# Side-chain swaps in a minibinder for the Tax1-binding protein 3 homolog

Target, the Tax1-binding protein 3 homolog of Caenorhabditis elegans: MTAYGHMPGEAIECLSIAVELHKQEVIDAHGQVTIRVGFKIGGGIDQDPTKAPFKYPDSGVYITNVESGSPADVAGLRKHDKILQVNGADFTMMTHDRAVKFIKQSKVLHMLVARADLPPVSLH

Starting minibinder, 93 residues: GKSLIPRNLSAFYEPGTSRYTITAEILNLNPGKDERVRVRLLVRDLDGKRLARRSKRITYKKSKRPTSKPVRFRVELPGPPQPLINTVWAEPQ

Predicted starting complex, target first:
Amino acid sequence: MTAYGHMPGEAIECLSIAVELHKQEVIDAHGQVTIRVGFKIGGGIDQDPTKAPFKYPDSGVYITNVESGSPADVAGLRKHDKILQVNGADFTMMTHDRAVKFIKQSKVLHMLVARADLPPVSLH
Amino acid sequence: GKSLIPRNLSAFYEPGTSRYTITAEILNLNPGKDERVRVRLLVRDLDGKRLARRSKRITYKKSKRPTSKPVRFRVELPGPPQPLINTVWAEPQ
């Protein structure tokens, strides 16, 4: 027996996108090899959301910037994508610094990201 | 508004397999005694083709505080990983 019948709440929907990002080797003017990826991240379970530049709905790891023409851009990553997984590792309960270190480890990033309605953006 | 709120919809793909785990939390703002709730998952491709459906029942204890419960769905989708549209909702039993 139910005490009350209510219509179901609003559905939640997100697009999960599989991305294969091949980092780019770039030779600088001094002949040194550097690695271009083209995205920045914010968030992590250890970060204070009140001090973040964007309002995300949770403490996950999010893409905060994608450089135009970069490997990240070509692979289809977008600003405000939530990183769910990189190379088999779960990113949904990860600290910021660990996420950065993990992303730096491999030449190829097999990523799964979620793309849903964006949170309000800081106006600047 | 509604008393059942899905949140934190996420996915995990097990590399080298056909297996996805789709997770969410269902926040009940005012749980009743022994309240049963059915949680449904629909998975579609970018063309809107239905790839999978799942449902699970969860039960809440009476509480004066909002209560959130996790739900996990296992889905096997043959072939290489692809973009998925995952939809989760909850309804009274």
């Amino acid at each position: 027996m139910t005490a009350y019948g209510h219509m179901p709440g609003e559905a939640i929907e997100c697009l999960s996108i599989a991305v294969e990002l091949h980092k780019q080797e770039v030779i600088d003017a001094h002949g040194q090899v550097t690695i271009r990826v083209g995205f920045k991240i914010g968030g992590g379970i250890d970060q204070d959301p009140t001090k973040a530049p964007f309002k995300y709905p949770d403490s996950g790891v999010y893409i905060t910037n994608v450089e135009s023409g970069s490997p990240a851009d070509v692979a289809g990553l977008r600003k405000h994508d939530k990183i769910l997984q990189v190379n088999g590792a779960d990113f949904t309960m990860m600290t910021h610094d660990r996420a950065v270190k993990f992303i730096k480890q491999s030449k190829v990033l097999h990523m799964l990201v979620a793309r849903a309605d964006l949170p309000p953006v800081s106006l600047h | 508004g509604k008393s059942l709120i899905p949140r934190n919809l996420s996915a995990f793909y097990e590399p080298g397999t056909s297996r996805y785990t789709i997770t969410a939390e269902i926040l009940n703002l005012n749980p009743g005694k022994d309240e049963r709730v059915r949680v449904r998952l629909l998975v579609r491709d970018l063309d809107g083709k239905r790839l999978a459906r799942r449902s699970k029942r969860i039960t809440y204890k009476k509480s004066k505080r909002p209560t959130s419960k996790p739900v996990r769905f296992r889905v096997e989708l043959p072939g290489p990983p692809q973009p998925l549209i995952n939809t989760v909702w909850a309804e009274p039993q």

The site centred on a target strand running from Ile12 to Ala18. Binder Leu84, Asn86 and Val88, in strand 7, paired backbone to backbone with target Ser16, Cys14 and Ile12. Binder Arg44 formed a salt bridge with target Glu13, while binder strand 2 lay against target Gln85, Gly88 and Asp90.

All structures and outcomes here were computed, not measured. Each variant was compared with the template, the best design up to that point.

## P15V/T87K

P15V/T87K scored level with the template. In a binder loop, Val15 only grazed target Gly88, where proline had rested. Binder Lys87 replaced threonine's hydrogen bond to target Glu13 with packing on Ala11 and Glu13, forming no salt bridge despite its positive charge.

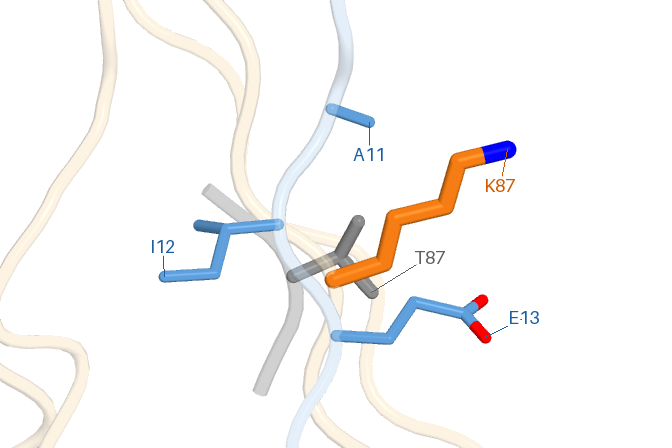
T87K beside target Ala11, Ile12 and Glu13, with the old side chain gray, the new one orange and target residues blue. Dashes in these pictures mark polar contacts in a single prediction; some don't hold up in repeat predictions, and the text doesn't count them.

## F12H/N86Y

F12H/N86Y left the prediction essentially unchanged. In binder strand 2, His12 gave up phenylalanine's contacts with target Gly88 and Asp90 but hydrogen-bonded to Gln85. Binder Tyr86 kept the backbone pairing and added a hydrogen bond to target Ser16. Gains and losses may have cancelled.

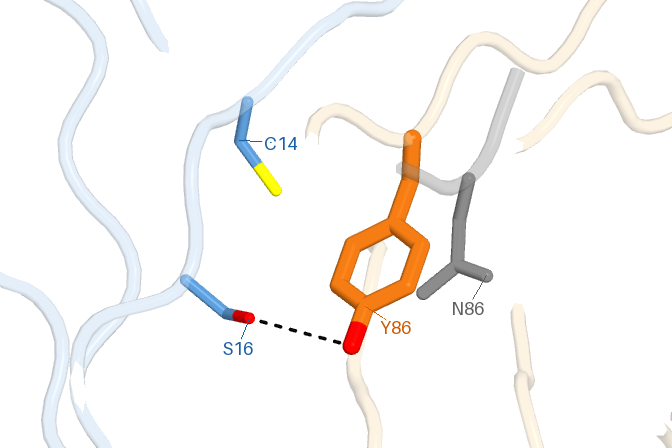
N86Y with target Cys14 and Ser16.

## K2E/L9I

K2E/L9I, two loop swaps, made no clear difference. Binder Glu2 merely brushed target Gly9, which lysine had leaned on. Binder Ile9 lost leucine's contact with target Glu13 but still covered Ile12 and Cys14, suggesting that a similar aliphatic side chain could serve.

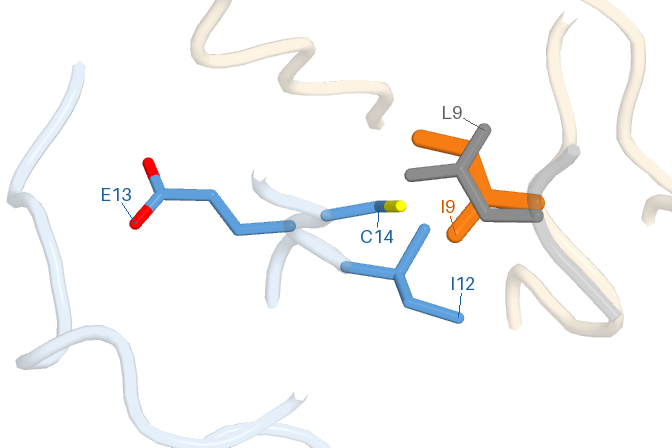
L9I with target Ile12, Glu13 and Cys14.

## R44P/T87M

R44P/T87M brought a large predicted loss, and the binder could not be placed reliably. Both binder side chains that had bonded to target Glu13 were gone. Proline, lacking a backbone NH, may also have disrupted binder strand 4.

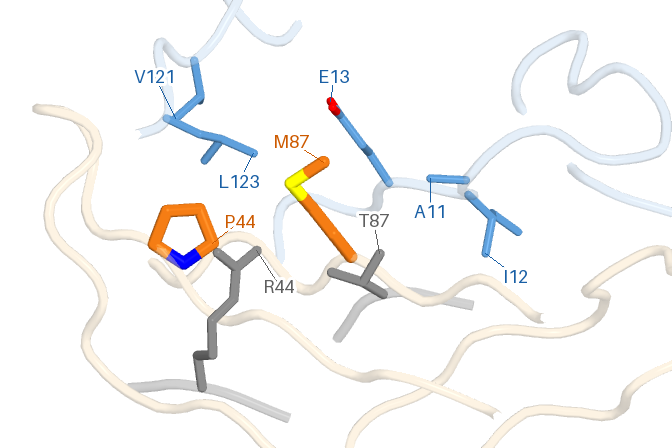
R44P/T87M near target Ala11, Ile12, Glu13, Val121 and Leu123.

## P6V/N86L

P6V/N86L roughly tied with the template. In binder strand 1, Val6 sat against target Ile12 as proline had. Binder Leu86 retained its backbone bond and added packing on target Cys14 and Ser16, while binder Pro81 left target Ala18.

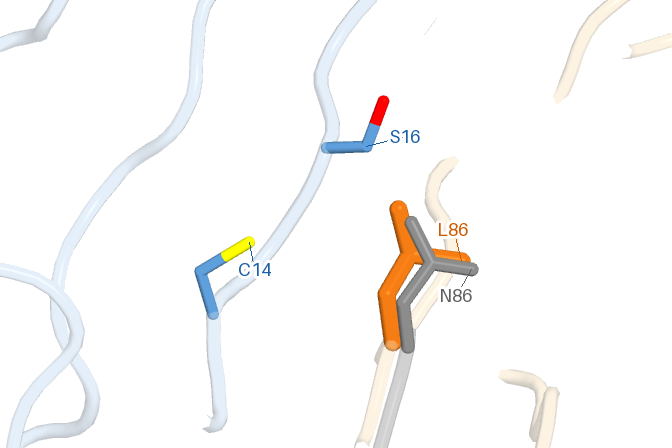
N86L with target Cys14 and Ser16.

## T87Y/V88K

T87Y/V88K scored far below the template, with no trustworthy pose. Binder Thr87 had hydrogen-bonded to target Glu13, and binder Val88 had paired with target Ile12. A bulky ring and a long, charged chain plausibly fitted poorly along the paired strands.

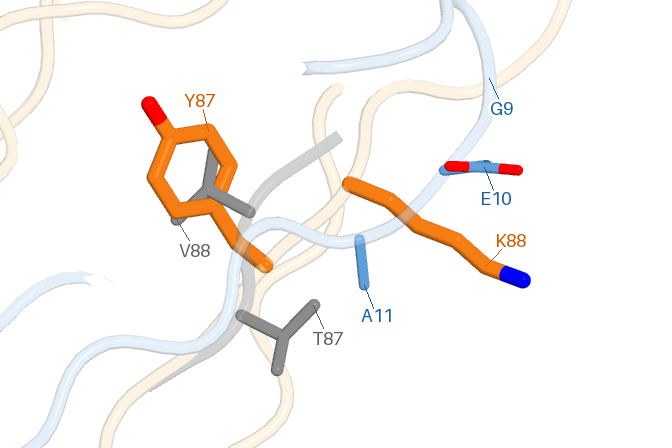
T87Y/V88K near target Gly9, Glu10 and Ala11, with the old binder overlaid on the new pose.

## L9H/N86I

L9H/N86I gave a predicted loss. Binder His9 kept target Cys14 and made a backbone hydrogen bond to target Lys82, but lost leucine's hold on Ile12 and Glu13. Binder Ile86 stayed paired and touched target Ser16, much like the tolerated leucine, so the more polar His9 seemed the likelier cause.

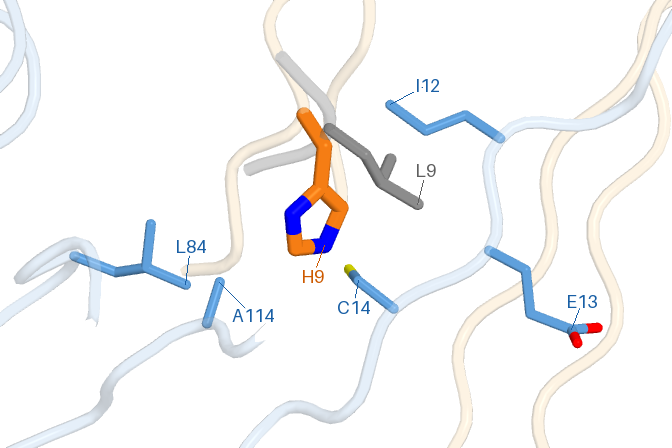
L9H among target Ile12, Glu13, Cys14, Leu84 and Ala114.

## L9W/F12N

With L9W/F12N, the predicted loss was large, and no dependable pose emerged. Binder Trp9 may have been too big for leucine's place against target Ile12 to Cys14, while binder Asn12 lacked the ring that had covered target Gln85.

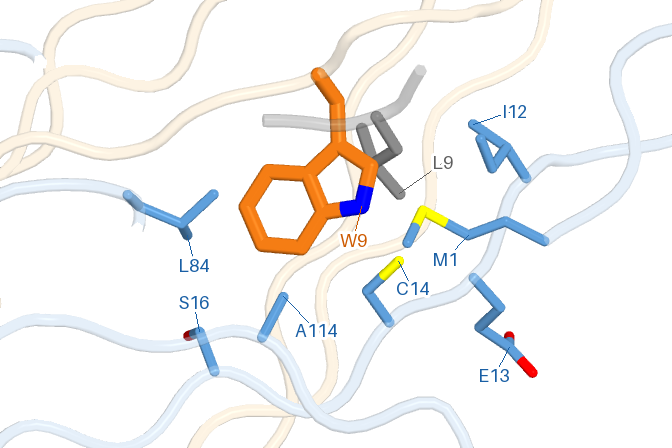
L9W with target residues including Ile12, Cys14 and Leu84.

## Y13W/K56I

Y13W/K56I scored below the template. In binder strand 2, Trp13 preserved tyrosine's backbone hydrogen bond to target Gln85. Binder position 56, in strand 5, had no lasting target contact before or after. The contacts did not explain the loss.

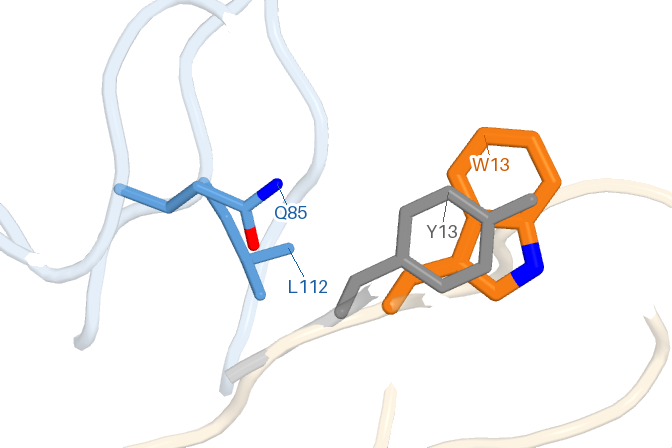
Y13W with target Gln85 and Leu112.

## F12K/Y13R

F12K/Y13R produced a predicted loss. Binder Lys12 gained a salt bridge with target Asp90 but gave up packing on Gln85 and Gly88, while binder Arg13 kept the backbone bond. The charge pair may have been a poor trade for the aromatic ring.

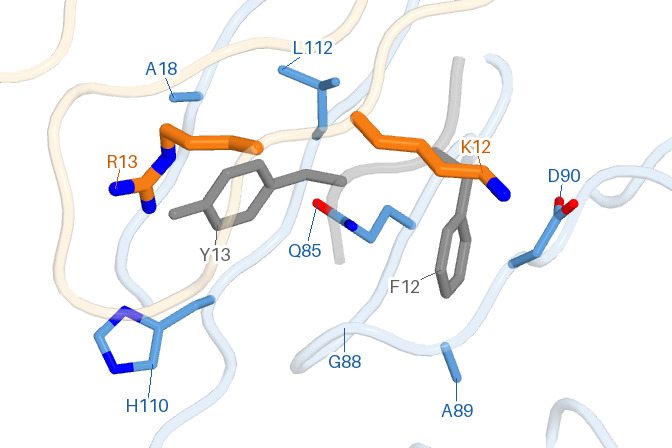
F12K/Y13R with target residues including Gln85, Gly88, Asp90 and Leu112.

## Y13L/P92V

Y13L/P92V produced a predicted gain and became the template. Binder Leu13 made the same backbone bond to target Gln85 as tyrosine, and neither residue at binder position 92, in strand 7, touched the target consistently. The contacts left this gain unexplained.

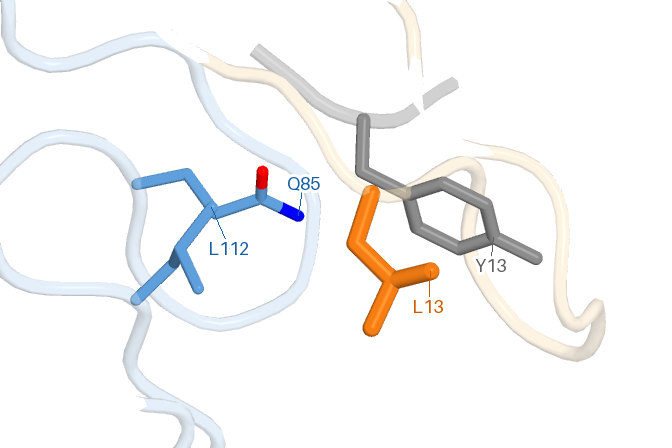
Y13L with target Gln85 and Leu112.

## A11P/N86D

A11P/N86D scored above the template, and both swaps were carried forward. In binder strand 2, Ala11 had scarcely reached the target, whereas Pro11 packed against target Cys14 and Leu84. Binder Asp86 kept the backbone bond to target Cys14. Proline's ring may have filled the hydrophobic patch better, though neither swap was tested alone.

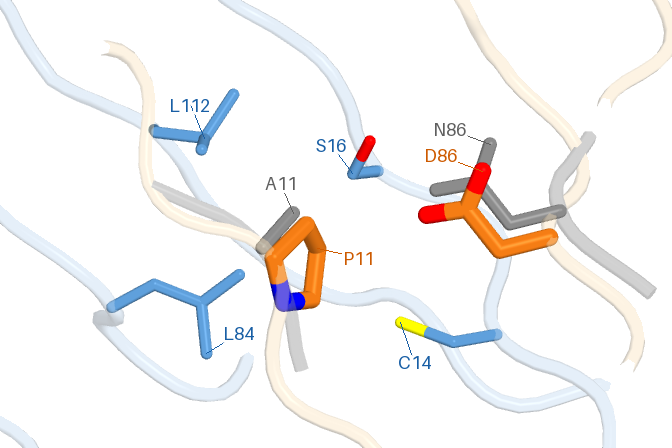
A11P/N86D with target Cys14, Ser16, Leu84 and Leu112.

## L4R/V88Y

L4R/V88Y fell far below the template. In binder strand 1, Leu4 had only skimmed target Glu10, whereas Arg4 reached target Met1 and Pro8. Binder Tyr88 stayed paired with target Ile12 and packed against it, but the pose shifted and binder Pro6 and Leu9 lost that residue. The larger ring may have crowded them out.

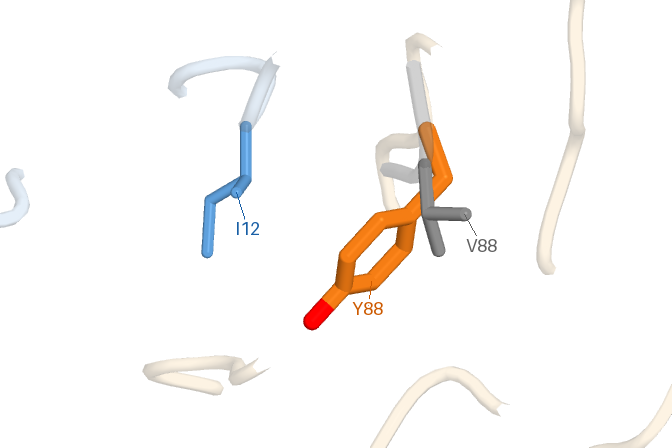
V88Y at target Ile12, with the old binder overlaid on the new pose.

## G1S/F12L

For G1S/F12L, the result was a predicted loss. At the binder's N-terminus, Ser1 added a backbone bond to target Gly9, where glycine had made little contact. Binder Leu12 touched target Gln85 and Asp90 as phenylalanine had, but binder Arg44 lost its salt bridge. Either that bridge or the missing ring could have mattered.

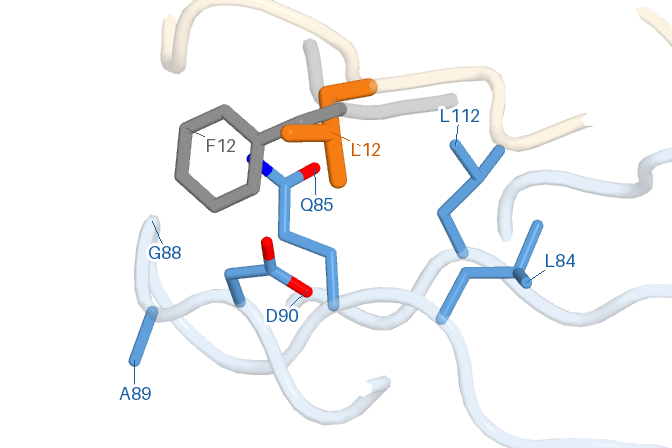
F12L with target residues including Gln85, Gly88 and Asp90.

## P6I/S10I

P6I/S10I scored above the template and replaced it. Binder Ile6 kept proline's contact with target Ile12 but not Glu10. In binder strand 2, Ile10 rested on target Thr92, which serine had hardly reached. The added nonpolar surface plausibly helped, although the two contributions were not separated.

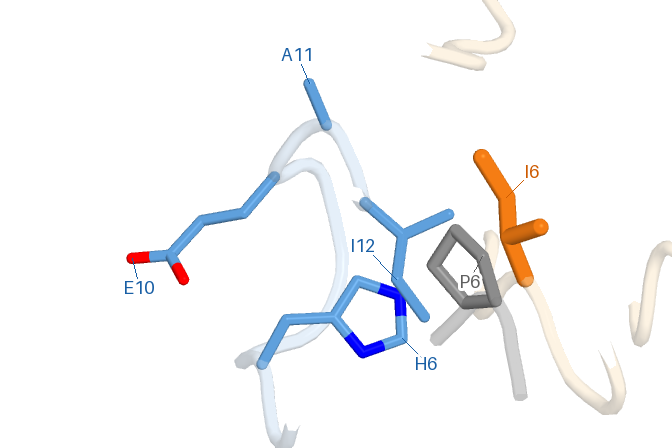
P6I with target His6, Glu10, Ala11 and Ile12.

## The final design

The best design combined P6I/S10I/A11P/Y13L/N86D/P92V. It scored far above the start, with a confidently predicted interface.

Final sequence: GKSLIIRNLIPFLEPGTSRYTITAEILNLNPGKDERVRVRLLVRDLDGKRLARRSKRITYKKSKRPTSKPVRFRVELPGPPQPLIDTVWAEVQ

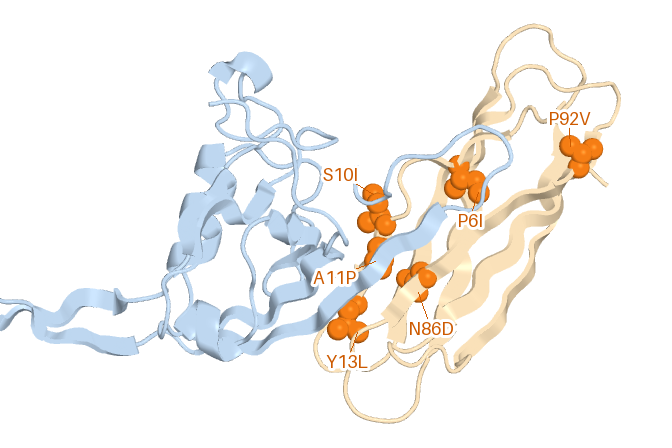
The whole final complex, with the target pale blue, the binder pale orange and side chains that differ from the start as orange spheres.

## What this target wants from a binder

The predictions favored backbone pairing of binder positions 84, 86 and 88 with target Ser16, Cys14 and Ile12, flanked by nonpolar packing. Binder Ile6 and Leu9 covered target Ile12, binder Pro11 met target Cys14, Leu84 and Leu112, and binder Ile10 reached target Thr92. Binder Arg44 and Thr87 supplied polar partners for target Glu13.

Because swaps came in pairs, single-position preferences remained inferences. On the binder, they pointed to leucine or isoleucine at 9, an aromatic ring at 12, leucine at 13 and a compact valine at 88, while 86 accepted varied side chains. The predictions argued against histidine or tryptophan at 9, tryptophan or arginine at 13, long or bulky residues at 88, and removing both polar partners of target Glu13.